Substitutions in a nanobody directed at an Actinophytocola SH3-like domain

The target was an SH3-like domain-containing protein from Actinophytocola sp., and the sequence used may be one domain of that protein.

Target sequence: MTLEPGLAVRTRLHSASGHTRLPIYVRGRPGTVHALRGHFPFPDELARHGRAEPQALYCVRFLATDLWGPDAGEHRVYLDLFESYLEIEG

Starting nanobody (VHH, 117 residues): QVQLQESGGGLVQPGGSLRLSCAASGSISNSYLIGWYRQAPGKQREPVAISDSEGETDYAEPVKGRFTISRDNAQNKVYLQMNSLKPEDTAVYYCWLERRRTGRNSWGQGTQVTVSS

Modelled complex:
């Protein structure tokens, strides 16, 4: 299923494989899908098996205050995140 | 809104240990996430330990193996056990919790941890 721009998502604490490439400040955080970047080999699988089926890579928007607390400023942070790192928020 | 109050900070020598406590004014069993952030002088506040409602935990790389987050739902307390402390751990430590995506994040006032000879 393709995630549409504007969809509310939340990052997982860990990827489905149990390994994570995410910095801690973006784990378990609410965000909004901004855009689909394309499909690319998933790095966790590639590192484990030397190959990976392509997985959707999304640009996800976060509020800085949701990442670092009330004094973080009013800017937004955009990160490219593989689908395996995301959950749909309700 | 839940109010949070940290305690247990202080001055400790390198290699020492501290246990931070966070008392919540209400139930923490409904928390989506709980955790600890820290802020060193001149730096942005950053997370150091998080725990979700399923009991999964994660830690910032510099503290893995040295810090342990835990909770006592019956007493509405969150803890951070800090072992093998280094001068780089010197910071104000903040307790926080989030009840749900659309709910409020609650932050404590912070407790100072200083690691120095």
């Amino acid at each position: 299923m393709t995630l549409e721009p504007g969809l509310a998502v939340r990052t997982r604490l860990h990827s489905a494989s149990g390994h994570t490439r995410l910095p801690i400040y973006v784990r378990g955080r609410p965000g909004t899908v901004h855009a689909l970047r394309g499909h690319f080999p998933f790095p966790d699988e590639l590192a484990r098996h030397g190959r990976a089926e392509p997985q959707a890579l999304y640009c996800v928007r976060f509020l800085a205050t949701d990442l670092w607390g009330p004094d973080a400023g009013e800017h937004r942070v955009y990160l490219d995140l593989f689908e395996s790192y995301l959950e749909i928020e309700g | 809104q839940v109010q949070l109050q940290e305690s247990g900070g202080g001055l400790v020598q390198p290699g020492g240990s501290l246990r931070l406590s966070c008392a919540a004014s209400g139930s923490i069993s409904n928390s989506y996430l709980i955790g600890w952030y820290r802020q060193a002088p001149g730096k942005q506040r950053e997370p150091v330990a998080i725990s979700d409602s399923e009991g999964e935990t994660d830690y910032a790389e510099p503290v893995k193996g040295r810090f342990t987050i835990s909770r006592d739902n019956a007493q509405n307390k969150v803890y951070l056990q800090m072992n093998s402390l280094k001068p780089e751990d010197t910071a104000v430590y903040y307790c926080w919790l989030e009840r749900r995506r659309t709910g409020r994040n609650s932050w404590g006032q912070g407790t100072q941890v200083t690691v120095s000879s």

The site spanned helices, strands and loops of the target. It included basic residues (R10, R27, R29), acidic ones (D66, E87, E89), hydrophobic ones (L13, I24, Y25, L67, W68) and H14. Residues are numbered sequentially along each chain, without an antibody numbering scheme. All structures and binding outcomes here were predicted by computer, and none was measured. Each round was compared with the incumbent, the best design up to that point. The first incumbent was the starting nanobody, which could not be placed on the target with confidence.

Round 1. D52L, in CDR2, was predicted to weaken binding. Leucine replaced a short acidic side chain with a hydrophobic one, but neither version settled into a reliable pose, so no contact could explain the loss.

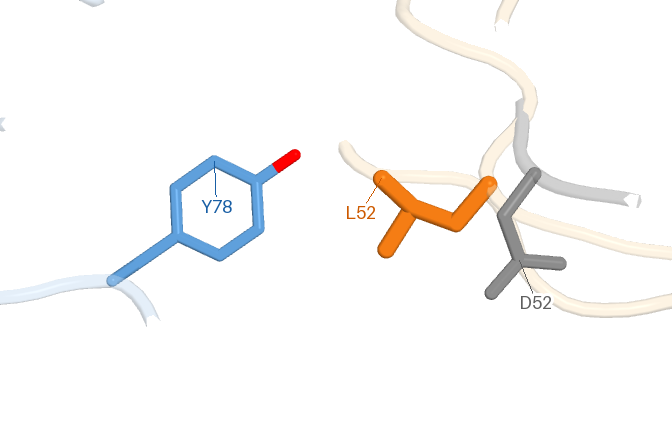
D52L is shown with target Y78, with the old side chain in gray, the new one in orange and the target in blue. Throughout, dashed lines are the polar contacts of just the one model drawn; the text goes by what most predictions agree on, which may be fewer bonds.

Round 2. With D52W at the same CDR2 position, predicted affinity decreased. The large indole ring offered more surface for packing, yet the nanobody's placement stayed uncertain.

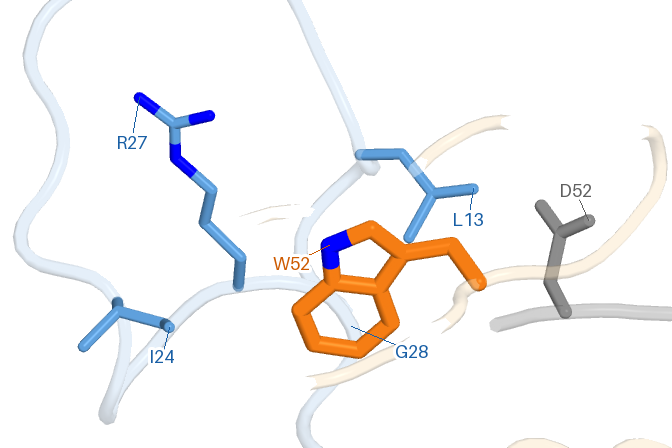
D52W is shown with target L13, I24, R27 and G28.

Round 3. R101N, in CDR3, left predicted binding about the same. A long cationic side chain became a short neutral amide, which made no consistent contact with the target. The starting design remained the incumbent.

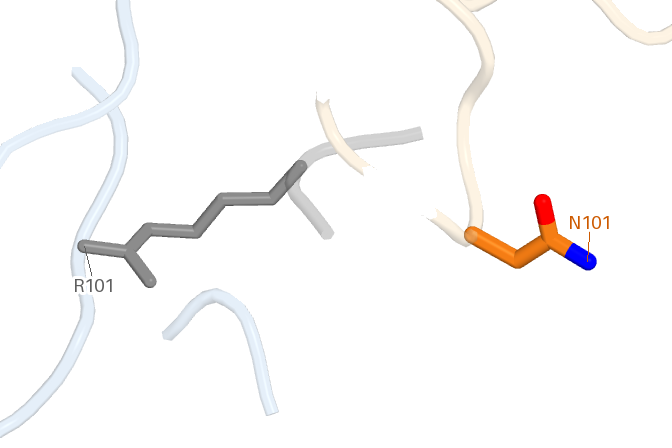
R101N is shown, with no target residue near enough to be drawn.

Round 4. The CDR2 variant D52I was predicted to bind worse, and again no dependable pose emerged. Like leucine and tryptophan, isoleucine suggested that trading this aspartate for hydrophobic bulk was unhelpful.

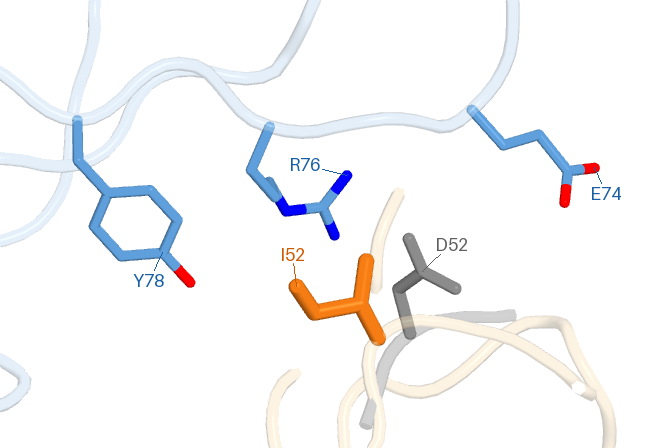
D52I is shown with target E74, R76 and Y78.

Round 5. Y32N in CDR1, combined with E98L, R101Y and N105S in CDR3, was expected to reduce affinity. The set removed an aromatic ring from CDR1 and two opposite charges from CDR3. With the binding orientation unresolved, the loss could not be assigned to any one substitution.

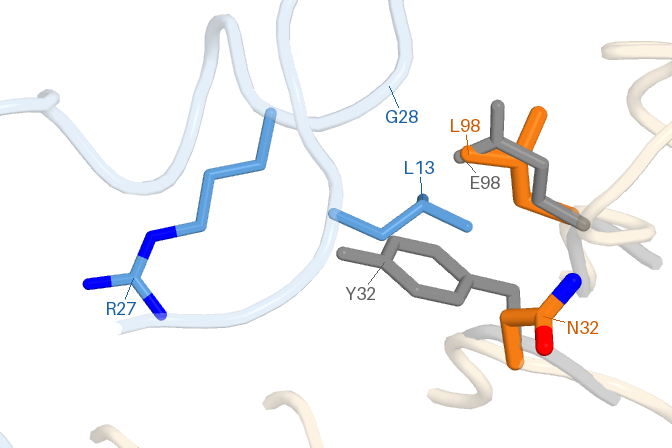
E98L and Y32N are shown with target L13, R27 and G28.

Round 6. Predicted binding was weaker with I50F, in CDR2. A branched aliphatic side chain became a larger, rigid ring. It may have fitted less well, but there were no trustworthy contacts to support that reading.

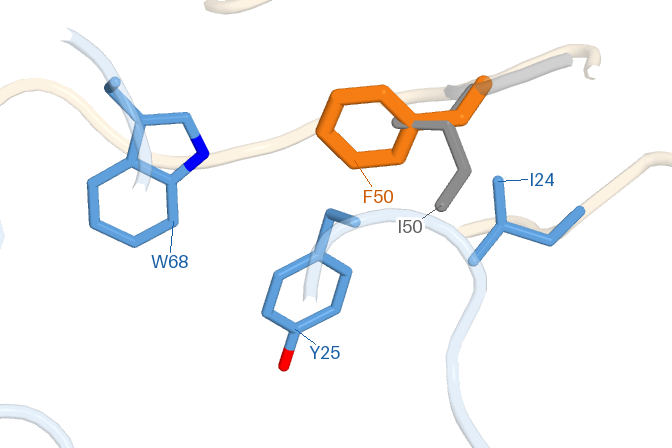
I50F is shown with target I24, Y25 and W68.

Round 7. Y32W in CDR1, D58R and Y59L in CDR2, and R101S in CDR3 were together predicted to weaken binding. The changes included a charge reversal at binder position 58. The complex remained poorly defined, and their separate effects were unknown.

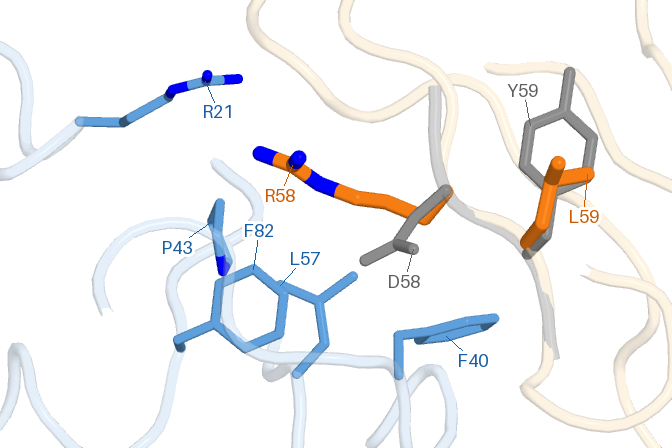
D58R and Y59L are shown with target R21, F40, P43, L57 and F82.

Round 8. L33F, in CDR1, lowered predicted affinity. Phenylalanine kept the position hydrophobic while adding bulk, and no reliable pose was available to show why that was unfavorable.

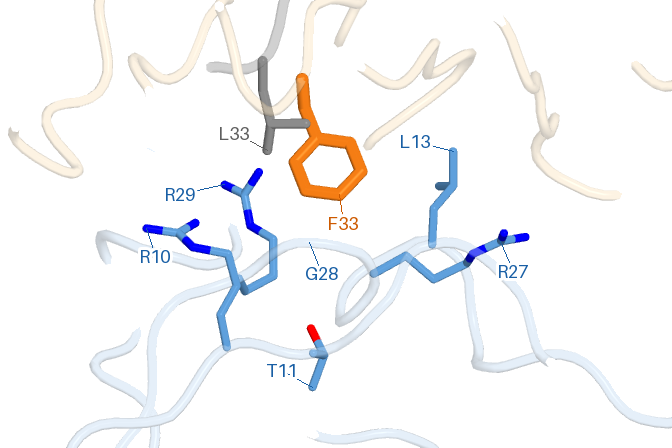
L33F is shown with target R10, L13, R27, G28 and R29.

Round 9. For R101H, in CDR3, predicted affinity was essentially unchanged. Histidine, like asparagine, formed no lasting contact with the target. The two results suggested that the arginine contributed little in the starting design, which stayed the incumbent.

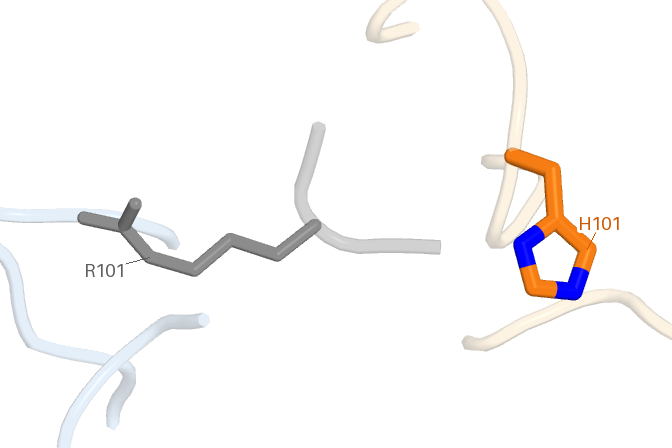
R101H is shown, with no target residue within drawing range.

Round 10. L33E, in CDR1, was predicted to bind worse. It placed a carboxylate where a hydrophobic side chain had been. Neither charge nor an aromatic ring had helped here, though the uncertain placement left the cause open.

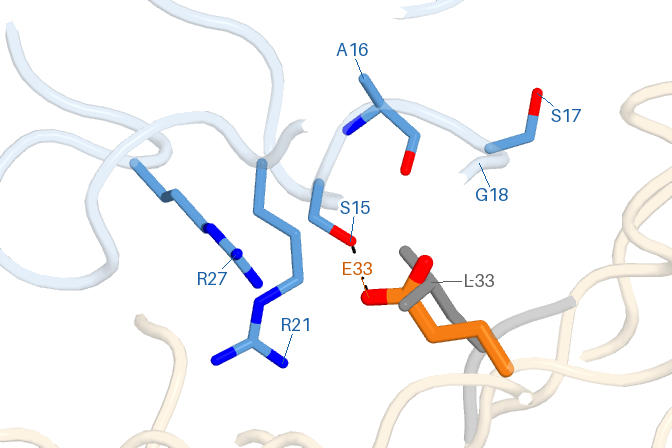
L33E is shown with target S15, A16, S17, G18, R21 and R27.

Round 11. D58N, in CDR2, was expected to reduce affinity. Asparagine kept the size of aspartate while removing its charge, which hinted that the charge was useful. No contacts could be assigned to confirm this.

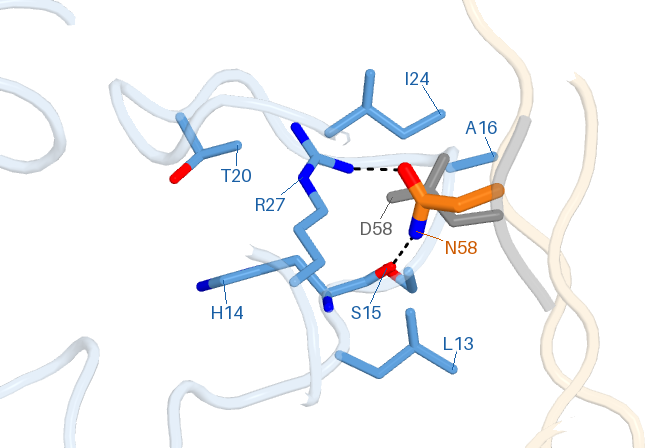
D58N is shown with target L13, H14, I24 and R27.

Round 12. D52N, in CDR2, was predicted to strengthen binding. The nanobody now took up a defined pose, with its N52 packed against target L13. A neutral amide was plausibly easier to hold beside a leucine than a carboxylate, which is costly to strip of water. Losing the charge could not be the whole explanation, because leucine, isoleucine and tryptophan had all fared worse than aspartate. The position seemed to prefer a side chain that was small and polar as well as neutral. This design became the incumbent.

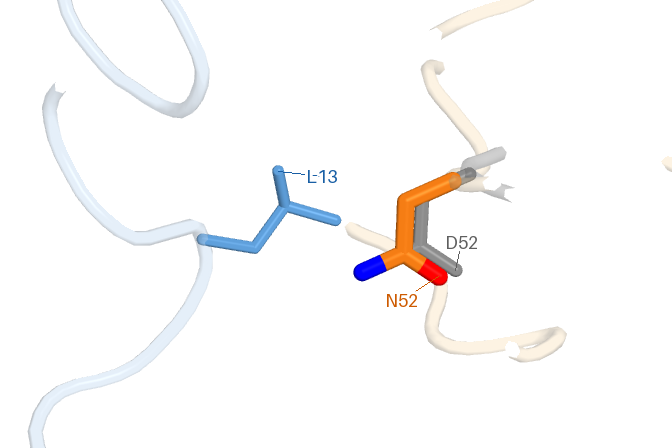
D52N is shown with target L13.

Round 13. With Y32R, in CDR1, predicted binding was far weaker. The incumbent's tyrosine had packed against target R10, and with arginine in its place the defined pose was lost. Giving up that ring and bringing a positive charge toward R10 may both have been costly in this background.

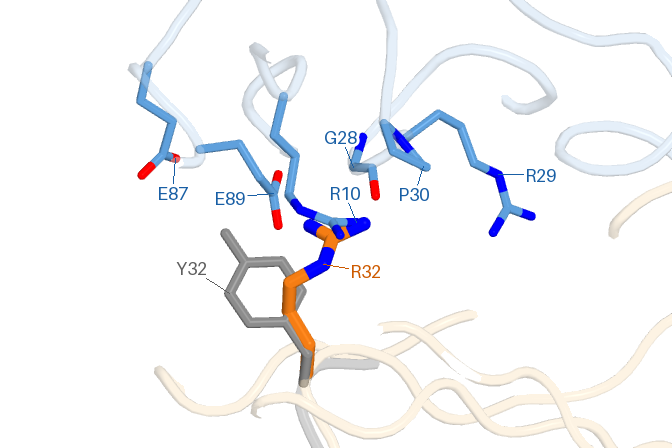
Y32R is shown with target R10, G28, R29, P30, E87 and E89.

Round 14. L33P in CDR1, N52I and E56D in CDR2, and R101N in CDR3 brought a large decrease in predicted affinity. In the incumbent, L33 had rested on target G28, N52 on L13 and E56 on H14, while R101 had no regular partner. The variant could no longer be placed reliably. Proline may have distorted CDR1, and isoleucine at 52 had already fared poorly, but no single cause was isolated.

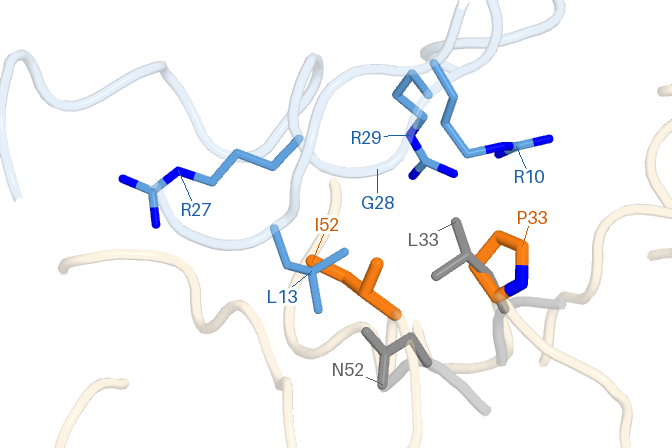
L33P and N52I are shown with target R10, L13, R27, G28 and R29.

Round 15. N30S, Y32R and L33I in CDR1, with T102S in CDR3, were expected to enhance affinity. Binder R32 packed against target R10 as tyrosine had, and despite the neighboring like charge it formed salt bridges with target E87 and E89. Binder I33 kept the contact with target G28, while positions 30 and 102 had no consistent contact before or after. Elsewhere, binder K64 no longer lay near the like charge of target R27, and binder E98 came against target P30 and close to the acidic E89.

Y32R alone had been strongly unfavorable, so the gain apparently depended on its companions. The adjacent isoleucine might have helped position the arginine, but that was not tested separately. All four substitutions were carried into the new incumbent.

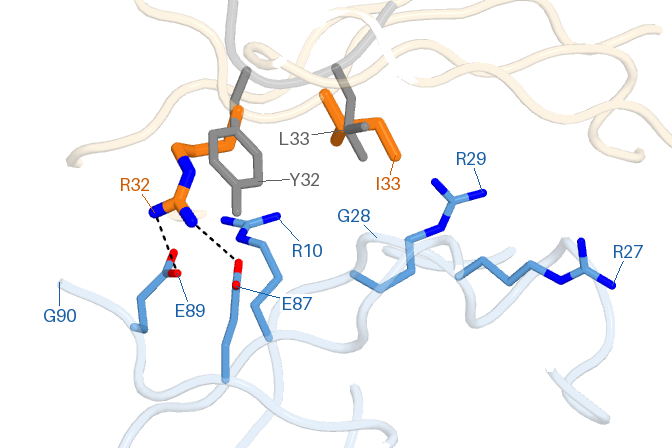
Y32R and L33I are shown with target R10, G28, E87 and E89.

Round 16. E56L, in CDR2, decreased predicted affinity. Both glutamate and leucine packed against target H14, so the contacts alone did not explain the difference. A carboxylate may have suited the polar histidine ring better than a hydrocarbon did. The incumbent kept E56.

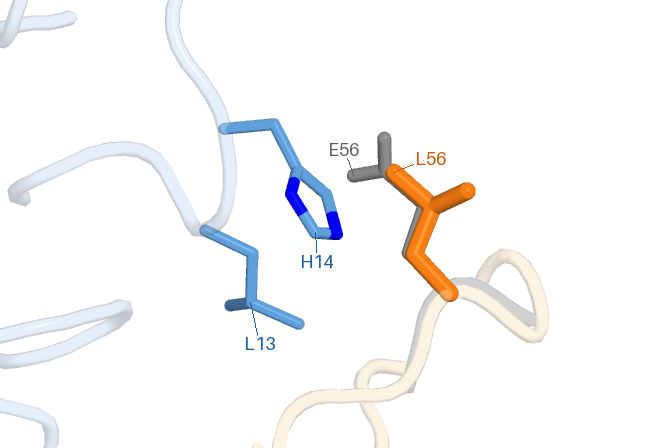
E56L is shown with target L13 and H14.

Round 17. The CDR3 variant E98G was predicted to bind far better. The glutamate had formed a salt bridge with target R10 and packed on P30, but it also sat near the like charge of target E89. Glycine made no persistent contact of its own. New packing appeared elsewhere, with binder I33 and E56 reaching target L13 and binder I50 reaching target I24.

Removing the side chain probably relieved repulsion and crowding, or freed the loop, allowing the other loops to seat more closely. That evidently outweighed a lost salt bridge. The earlier E98L had also removed the charge, but it kept the bulk and came with three other changes, so it could not separate these explanations. E98G was carried forward.

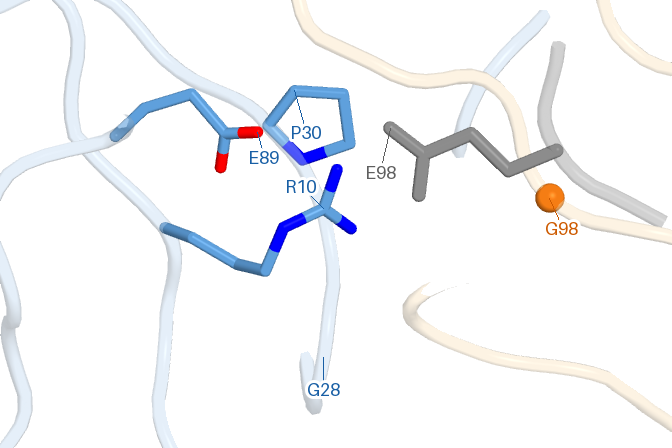
E98G is shown with target R10, G28, P30 and E89.

The best design overall came from round 17 and carried N30S, Y32R, L33I, D52N, E98G and T102S. It was predicted to bind far better than the start, with a confidently modelled interface.

Final sequence: QVQLQESGGGLVQPGGSLRLSCAASGSISSSRIIGWYRQAPGKQREPVAISNSEGETDYAEPVKGRFTISRDNAQNKVYLQMNSLKPEDTAVYYCWLGRRRSGRNSWGQGTQVTVSS

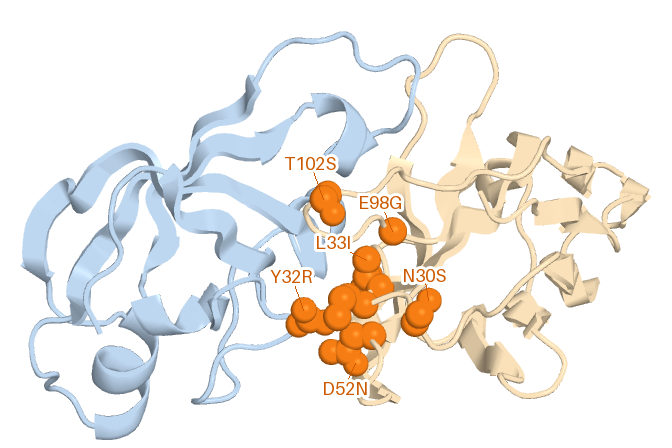
The whole final complex is shown with the target in pale blue, the binder in pale orange and the side chains that differ from the start as orange spheres.

The predictions favored a binder that covered target L13 and I24 with moderately sized side chains. These were aliphatic I33 and I50 and the small neutral amide of N52. Binder E56 lay against target L13 and H14, and the backbone of binder T57 hydrogen-bonded to H14.

Around this patch, the favored design paired opposite charges. Binder D58 formed a salt bridge with target R27, consistent with the earlier cost of D58N. Binder R99 paired with target D66, which also hydrogen-bonded to binder N105. Binder R32 reached target E87 and E89, although it was favored only alongside the other round 15 substitutions. Binder R101 packed on target A8 and E89, but its replacement was not tested in this final setting.

The framework also carried part of the modelled interface. Binder Y37 hydrogen-bonded to target R29 and the L67 backbone, and packed on L67 and W68. Binder P47 lay on target I24 and Y25, while binder Q44, R45 and W107 covered the stretch from target W68 to P70. These positions were never varied, so their preferences remained untested.

The predictions disfavored hydrophobic or acidic residues at binder position 52, phenylalanine at 33 or 50, glutamate at 33, leucine at 56 and loss of the acid at 58. At position 98 they strongly favored glycine over a glutamate lying beside target E89, even though that glutamate had a salt bridge of its own.